The target is a DNA-binding response regulator from Deinococcus.

Target sequence: MGSSHHHHHHSSGENLYFEGSHMASMTGGQQMGRSESLSMGDLTLDPQKRLVTYKGEELRLSPKEFDILALLIRQPGRVYSRQEIGQEIWQGRLPEGSNVVDVHMANLRAKLRDLDGYGLLRTVRGVGYALRG

Starting nanobody, numbered sequentially along the chain: QVQLAETGGGLVQPGGARTLSCAASESISSLGDLGWYRQAPGKPRELVAEIMRSGYKHYGDSLKGRFTISRDNAANTVNLQMNNLAPEDTALYYCNADKVDWYSDDDYWGQGTQVTVSS

A model of the two together, with the target as the first chain:
Amino acid sequence: MGSSHHHHHHSSGENLYFEGSHMASMTGGQQMGRSESLSMGDLTLDPQKRLVTYKGEELRLSPKEFDILALLIRQPGRVYSRQEIGQEIWQGRLPEGSNVVDVHMANLRAKLRDLDGYGLLRTVRGVGYALRG
Amino acid sequence: QVQLAETGGGLVQPGGARTLSCAASESISSLGDLGWYRQAPGKPRELVAEIMRSGYKHYGDSLKGRFTISRDNAANTVNLQMNNLAPEDTALYYCNADKVDWYSDDDYWGQGTQVTVSS
């Protein structure tokens, strides 16, 4: 499985994007839709089918867990704050100080570890989370 | 155990500039992603800048264009150039390194260096 998705607020120029017919990243000529399959290492996410596989095995995620992973896989390595995740996934409706993001991340991490997906999620304590490349 | 040591903090006037440096006790090329974070009193710690092993850089949203992160493998430091400083930049600035050991969630952190921009 390959890896491999952007916005203009990240550091310039070195990465990475969307797949074409099978996989992709930062590309001219591609449409702006988010329906294309995304990959990073052995992890593959299809937004249209809402299907995630790791090393070819389906990863069964709750809707929020899926949405969080879909956010993170667009920019592997980028640290997303709890507030950013809350804004994107809960439309900013989580109370200040809420641990709901942390709970979902713990569940997502556990599901990845069930498929031997160790070390894919990075916690920057007190700040946020990243998907490691 | 990796040790990270920040230097370069201090008092600075608004509009001023400062370079922070973070020295590591082992080669930074053997660590994961590297970064600078900051925490003002009573506020959560926040990302300032990160530089990935690939050389890819990412900055906190409000900091674009004023701050630059760089890696100096020969000096074994990760540096943060801060320009056009303002009172809202007053904080304790921490160096951070991702552990290579991906079975652990803990990162390496420095003790921090204070940057104070007079109001």

All structures and binding changes here are computed by a model that judges predicted interfaces, and none is measured.

## Position 107

What happens on mutating the binder's aspartate 107 to asparagine, given its salt bridge from CDR3 to the target's Arg122?

The mutation is expected to reduce affinity greatly, and the model finds no reliable binding pose. Asparagine keeps the size but drops the charge, so the attraction to arginine probably matters. The starting design remains the reference, the best design so far.

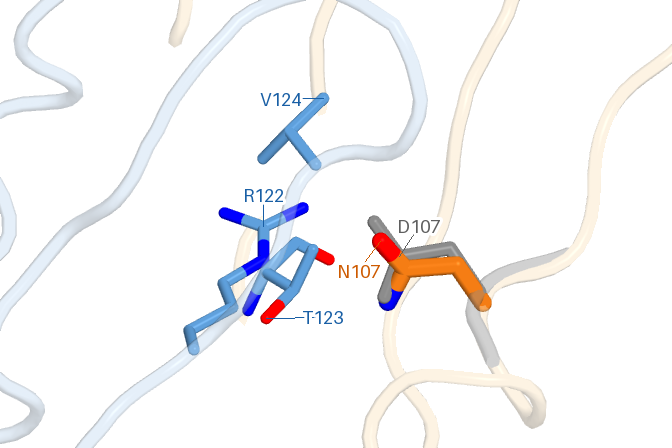
Aspartate 107 to asparagine, overlaid on the reference pose, with the old side chain gray, the new one orange and target Arg122, Thr123 and Val124 blue. The close-ups each come from a single predicted structure, whose polar contacts are dashed; the text follows the consensus of the predictions, so the two can differ.

## Positions 50 and 107

How does the binder fare with glutamate 50 to tryptophan and aspartate 107 to isoleucine? Glu50, in CDR2, hydrogen-bonds to the backbone of target Val79, while Asp107 pairs with Arg122.

The modelled interaction gets much weaker, with no dependable pose. Two acidic contacts give way to hydrophobic groups, and either loss could be responsible.

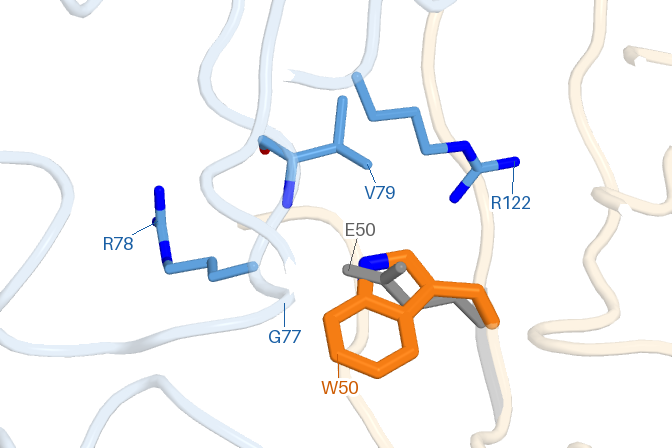
Glutamate 50 to tryptophan, overlaid on the reference pose near target Val79 and Arg122.

## Position 33

In CDR1, Asp33 only grazes the target's Gly77 and Arg122. What does aspartate 33 to leucine do?

It is computed to be highly unfavorable, and the binder's placement becomes uncertain. Such light contacts hardly explain this, though a negative charge near Arg122 may help without forming a salt bridge.

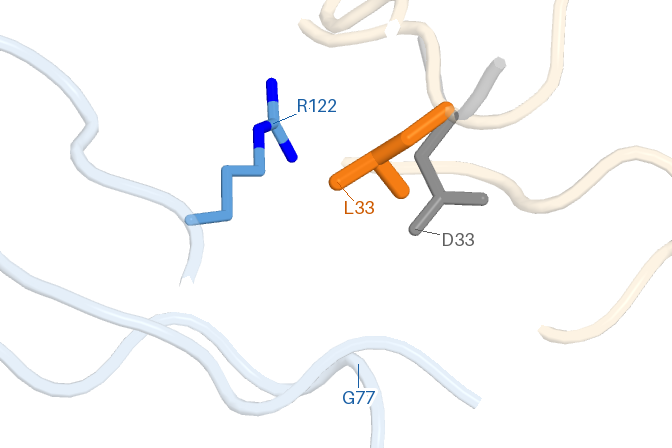
Aspartate 33 to leucine, overlaid on the reference pose beside target Gly77 and Arg122.

## Positions 58 and 98

What follows from histidine 58 to tyrosine together with aspartate 98 to glutamate? His58, in CDR2, rests against and hydrogen-bonds to target Arg78. Asp98, in CDR3, lies against Arg122 and forms salt bridges with it and Arg132.

This variant is far less likely to bind, by the model, and lacks a trustworthy pose. The longer glutamate might misplace the charge between the arginines, but its effect cannot be separated from tyrosine's.

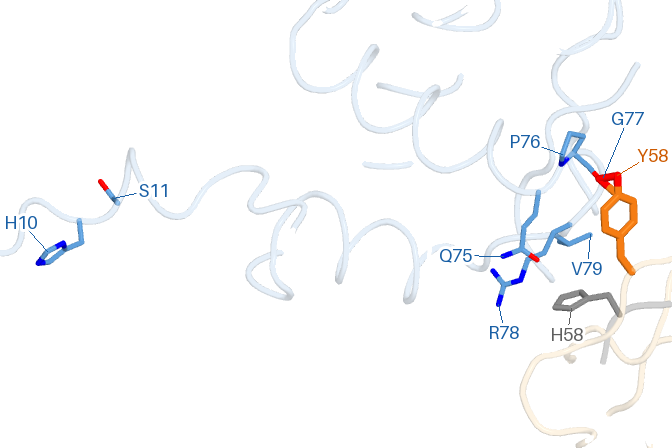
Histidine 58 to tyrosine, with target Gln75, Gly77 and Arg78.

## Position 56

Tyr56, in CDR2, has no lasting contact with the target. What is the effect of tyrosine 56 to serine?

The modelled interface deteriorates sharply, leaving no convincing pose. The contacts do not explain why, although the ring might support the binder's own loop.

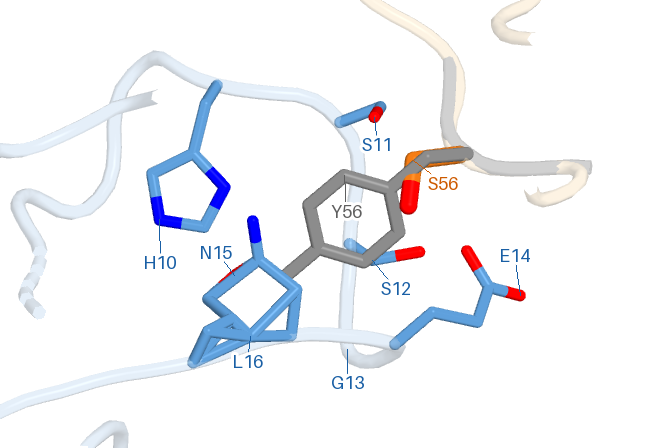
Tyrosine 56 to serine, overlaid on the reference pose near target residues His10 to Leu16.

## Position 33 again

What about aspartate 33 to asparagine, where the original side chain brushes target Gly77 and Arg122?

Affinity is expected to fall, though less steeply than with leucine, and the pose is again unreliable. Keeping shape and polarity seems insufficient, which points to a role for the charge.

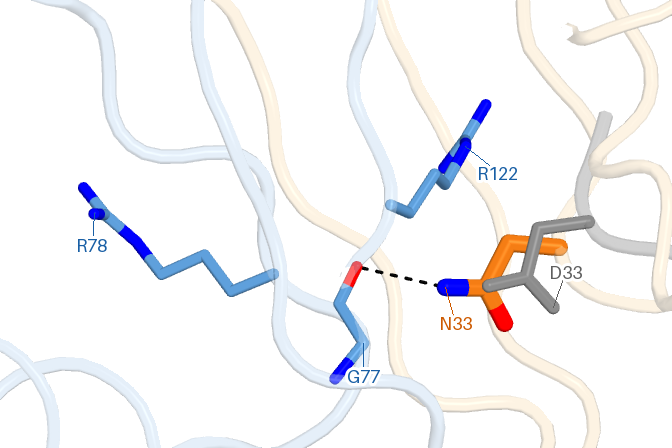
Aspartate 33 to asparagine, with target Gly77, Arg78 and Arg122.

## Positions 58 and 97

How do histidine 58 to glutamine and alanine 97 to aspartate work together? His58 leans on and hydrogen-bonds to target Arg78, and Ala97, in CDR3, just reaches Arg122.

The pair is computed to be strongly unfavorable, and no clear pose emerges. Losing the ring could cost packing, or the new acid could disturb a loop already rich in aspartates. The starting design is still the reference.

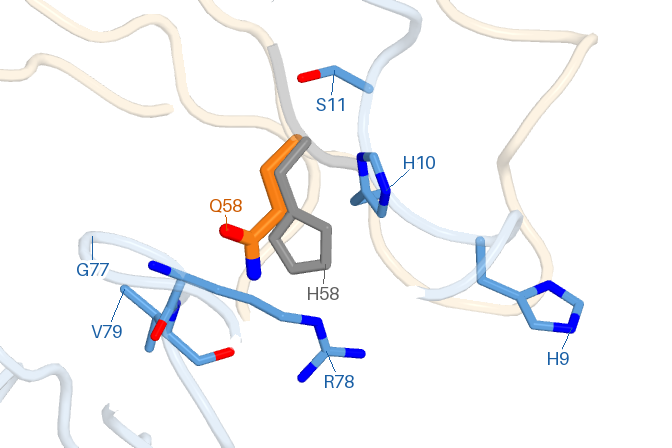
Histidine 58 to glutamine, overlaid on the reference pose by target Gly77, Arg78 and Val79.

## Positions 58 and 100

What comes of histidine 58 to phenylalanine with valine 100 to alanine? His58 has its packing and hydrogen bond with target Arg78, while Val100, in CDR3, makes no consistent target contact.

The modelled interface improves, and this variant becomes the reference. Phe58 gives up the hydrogen bond but lies against both Gln75 and Arg78, and the binder's Glu50 gains a salt bridge to Arg122. Ala100 makes no consistent contact either. An aromatic face plausibly suits the flat ends and hydrocarbon stems of glutamine and arginine, although neither mutation can be credited alone.

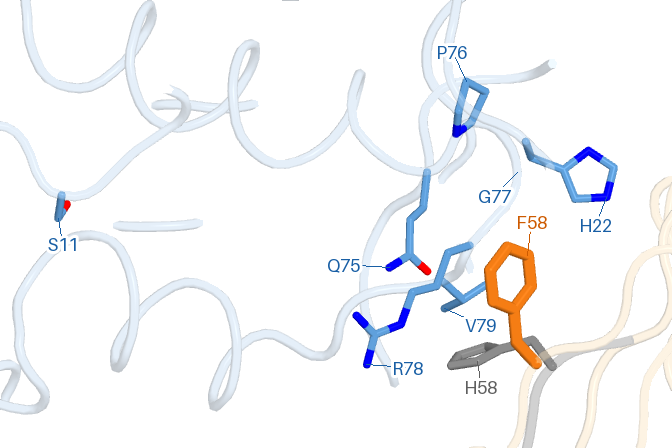
Histidine 58 to phenylalanine, with target Gln75, Pro76, Gly77 and Arg78.

## Position 58

With Phe58 resting on the target's Gln75 and Arg78, what does phenylalanine 58 to tyrosine bring?

The modelled interaction gets weaker. Tyr58 still lies against Arg78 and adds a hydrogen bond to it, but loses Gln75. The hydroxyl may shift the ring, suggesting that broad packing is worth more here than a hydrogen bond.

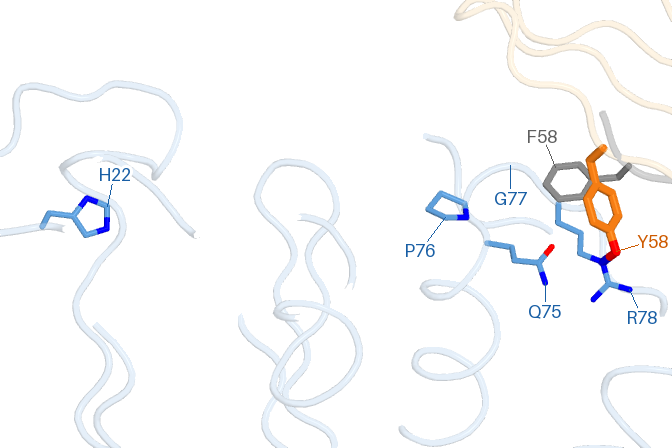
Phenylalanine 58 to tyrosine, with target Gln75 and Arg78.

## Position 102

Trp102, in CDR3, sits against the target's Tyr118, Gly119 and Arg132. How does tryptophan 102 to threonine compare?

Predicted affinity is essentially unchanged, and the reference keeps tryptophan. Thr102 loses the packing, but its backbone hydrogen-bonds to that of Gly119. This may compensate, or the large ring may contribute little.

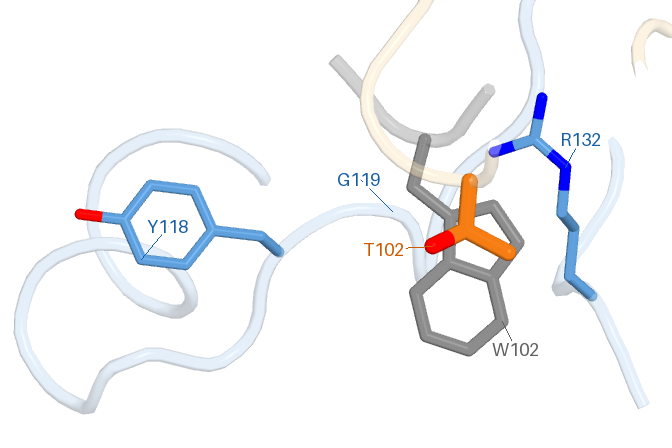
Tryptophan 102 to threonine, with target Tyr118, Gly119 and Arg132.

## Position 52

What is the result of methionine 52 to leucine, at a CDR2 residue that contacts the target's Pro76 and Gly77?

The mutation is expected to enhance affinity, and it joins Phe58 and Ala100 in the new reference. Leu52 touches only Gly77, so added contact is not the explanation. A less flexible hydrophobic side chain may settle more readily against the backbone that glycine leaves exposed.

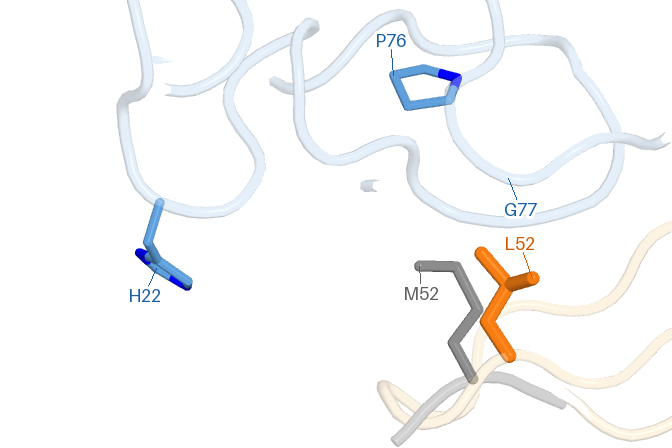
Methionine 52 to leucine, with target Pro76 and Gly77.

## Position 107 again

In this reference, Asp107 still forms its salt bridge with target Arg122. What does aspartate 107 to methionine do?

Binding becomes much less likely, by the model, which cannot place the binder with confidence. Like asparagine, methionine is uncharged, reinforcing the inference that Arg122 needs an acidic partner here.

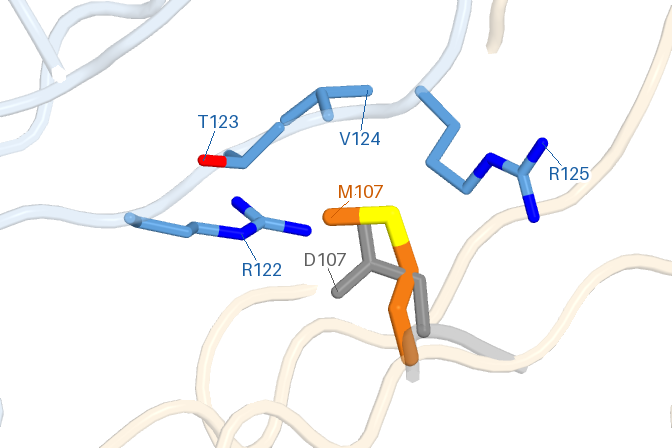
Aspartate 107 to methionine, overlaid on the reference pose near target residues Arg122 to Arg125.

## Position 97

Ala97 makes only glancing contact with target Arg122. How does the model respond to alanine 97 to tyrosine?

The modelled interface deteriorates. Tyr97 finds no stable target contact. The binder's Asp105 gains a hydrogen bond to target Tyr118, but Glu50 loses its salt bridge to Arg122. The bulky ring may rearrange its surroundings at the expense of that charge pair.

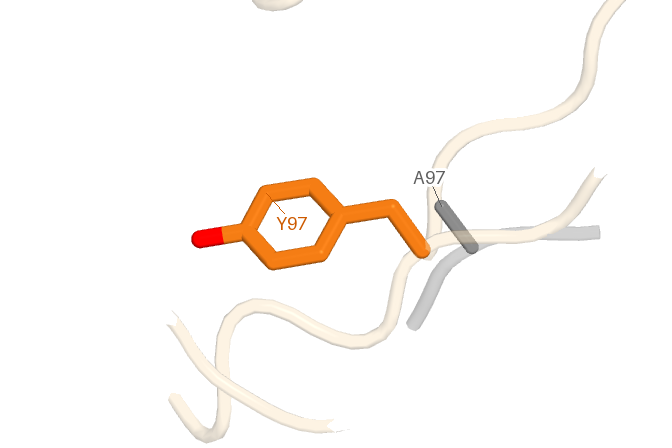
Alanine 97 to tyrosine, with no target residue close enough to be drawn.

## Positions 58 and 100 again

What if phenylalanine 58 to leucine accompanies alanine 100 to phenylalanine? Phe58 now covers the target's Gln75, Gly77 and Arg78, while Ala100 skims Arg132.

The combination is expected to reduce affinity severely, and it yields no credible pose. Lost ring packing at 58 or crowding at 100 could each be the cause.

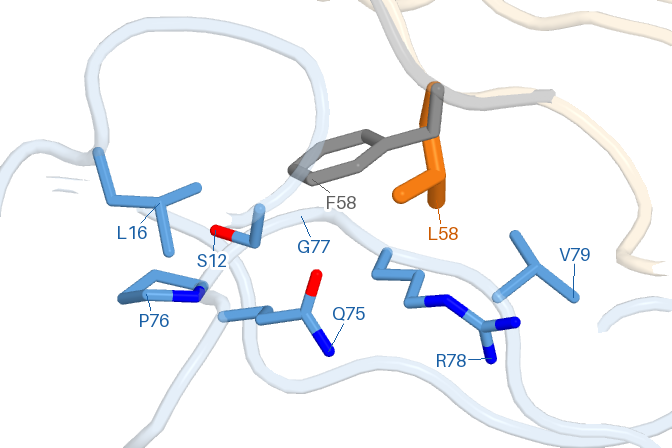
Phenylalanine 58 to leucine, overlaid on the reference pose by target Gln75, Gly77 and Arg78.

## Back to position 33

Asp33 remains in light contact with target Gly77 and Arg122. What happens with aspartate 33 to histidine?

The modelled interaction weakens greatly, and the pose is left unresolved. Leucine, asparagine and histidine all remove the negative charge, the likely common cause. The two larger residues fare worst, so space may also be limited.

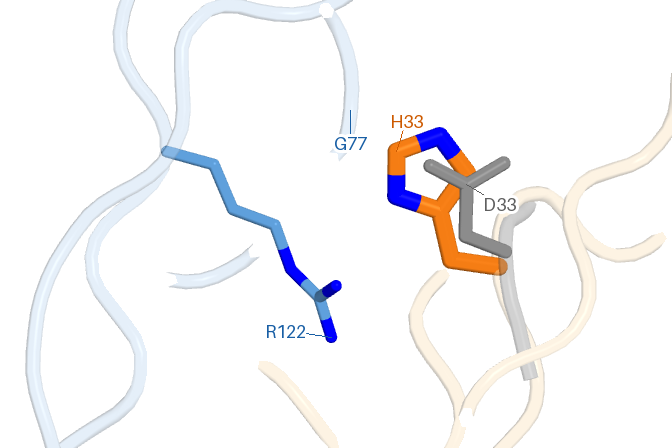
Aspartate 33 to histidine, overlaid on the reference pose beside target Gly77 and Arg122.

## Back to position 58

What does phenylalanine 58 to leucine do alone, where the ring lies across target Gln75, Gly77 and Arg78?

It is computed to be very unfavorable, again without a secure pose. This mutation thus suffices for a large loss even without Phe100. Leucine is hydrophobic too, so the flat aromatic shape probably matters.

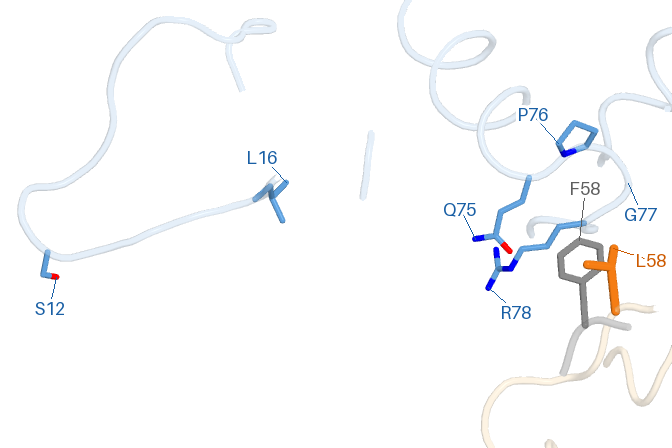
Phenylalanine 58 to leucine, with target Gln75, Pro76, Gly77 and Arg78.

## The design and its target

The best design carries methionine 52 to leucine, histidine 58 to phenylalanine and valine 100 to alanine. It is far more likely to bind than the starting design, by the model, though confidence in its interface is only moderate.

Final sequence: QVQLAETGGGLVQPGGARTLSCAASESISSLGDLGWYRQAPGKPRELVAEILRSGYKFYGDSLKGRFTISRDNAANTVNLQMNNLAPEDTALYYCNADKADWYSDDDYWGQGTQVTVSS

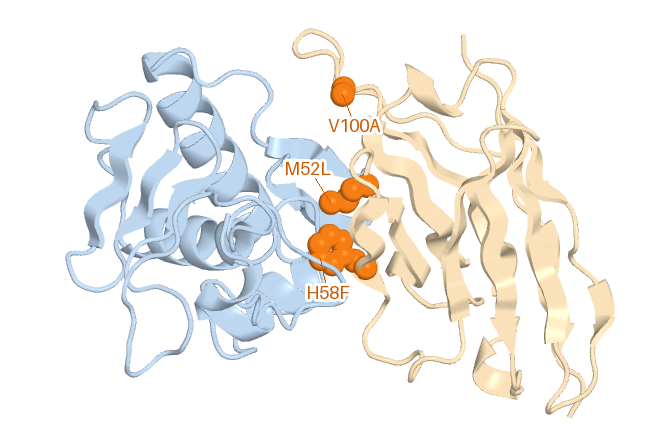
The final complex, with the target pale blue, the binder pale orange and the mutated side chains as orange spheres.

The predictions favor acidic and polar partners around the target's Arg122. The binder's Glu50, Asp98 and Asp107 form salt bridges with it, and Asn96 adds a hydrogen bond. Asp98 also pairs with target Arg132, and Glu50 bonds to the Val79 backbone. The evidence for keeping an acid is clearest at 107 and at 33, despite the latter's faint contacts.

Against the target's loop from Gln75 to Arg78, the predictions favor phenylalanine at binder position 58 and leucine at 52. In the framework, Asp61 pairs with target Arg78, though it sits near the like-charged Glu84. Framework residues Tyr37, Arg45 and Trp109 cover the hydrophobic patch of target Val124 and Val127, but were never varied.

Position 102 accepts either tryptophan or threonine. The model argues against neutralizing Asp33 or Asp107, putting leucine or tyrosine at 58, enlarging Ala97 to tyrosine, or trimming Tyr56 to serine, even though that residue has no steady hold on the target.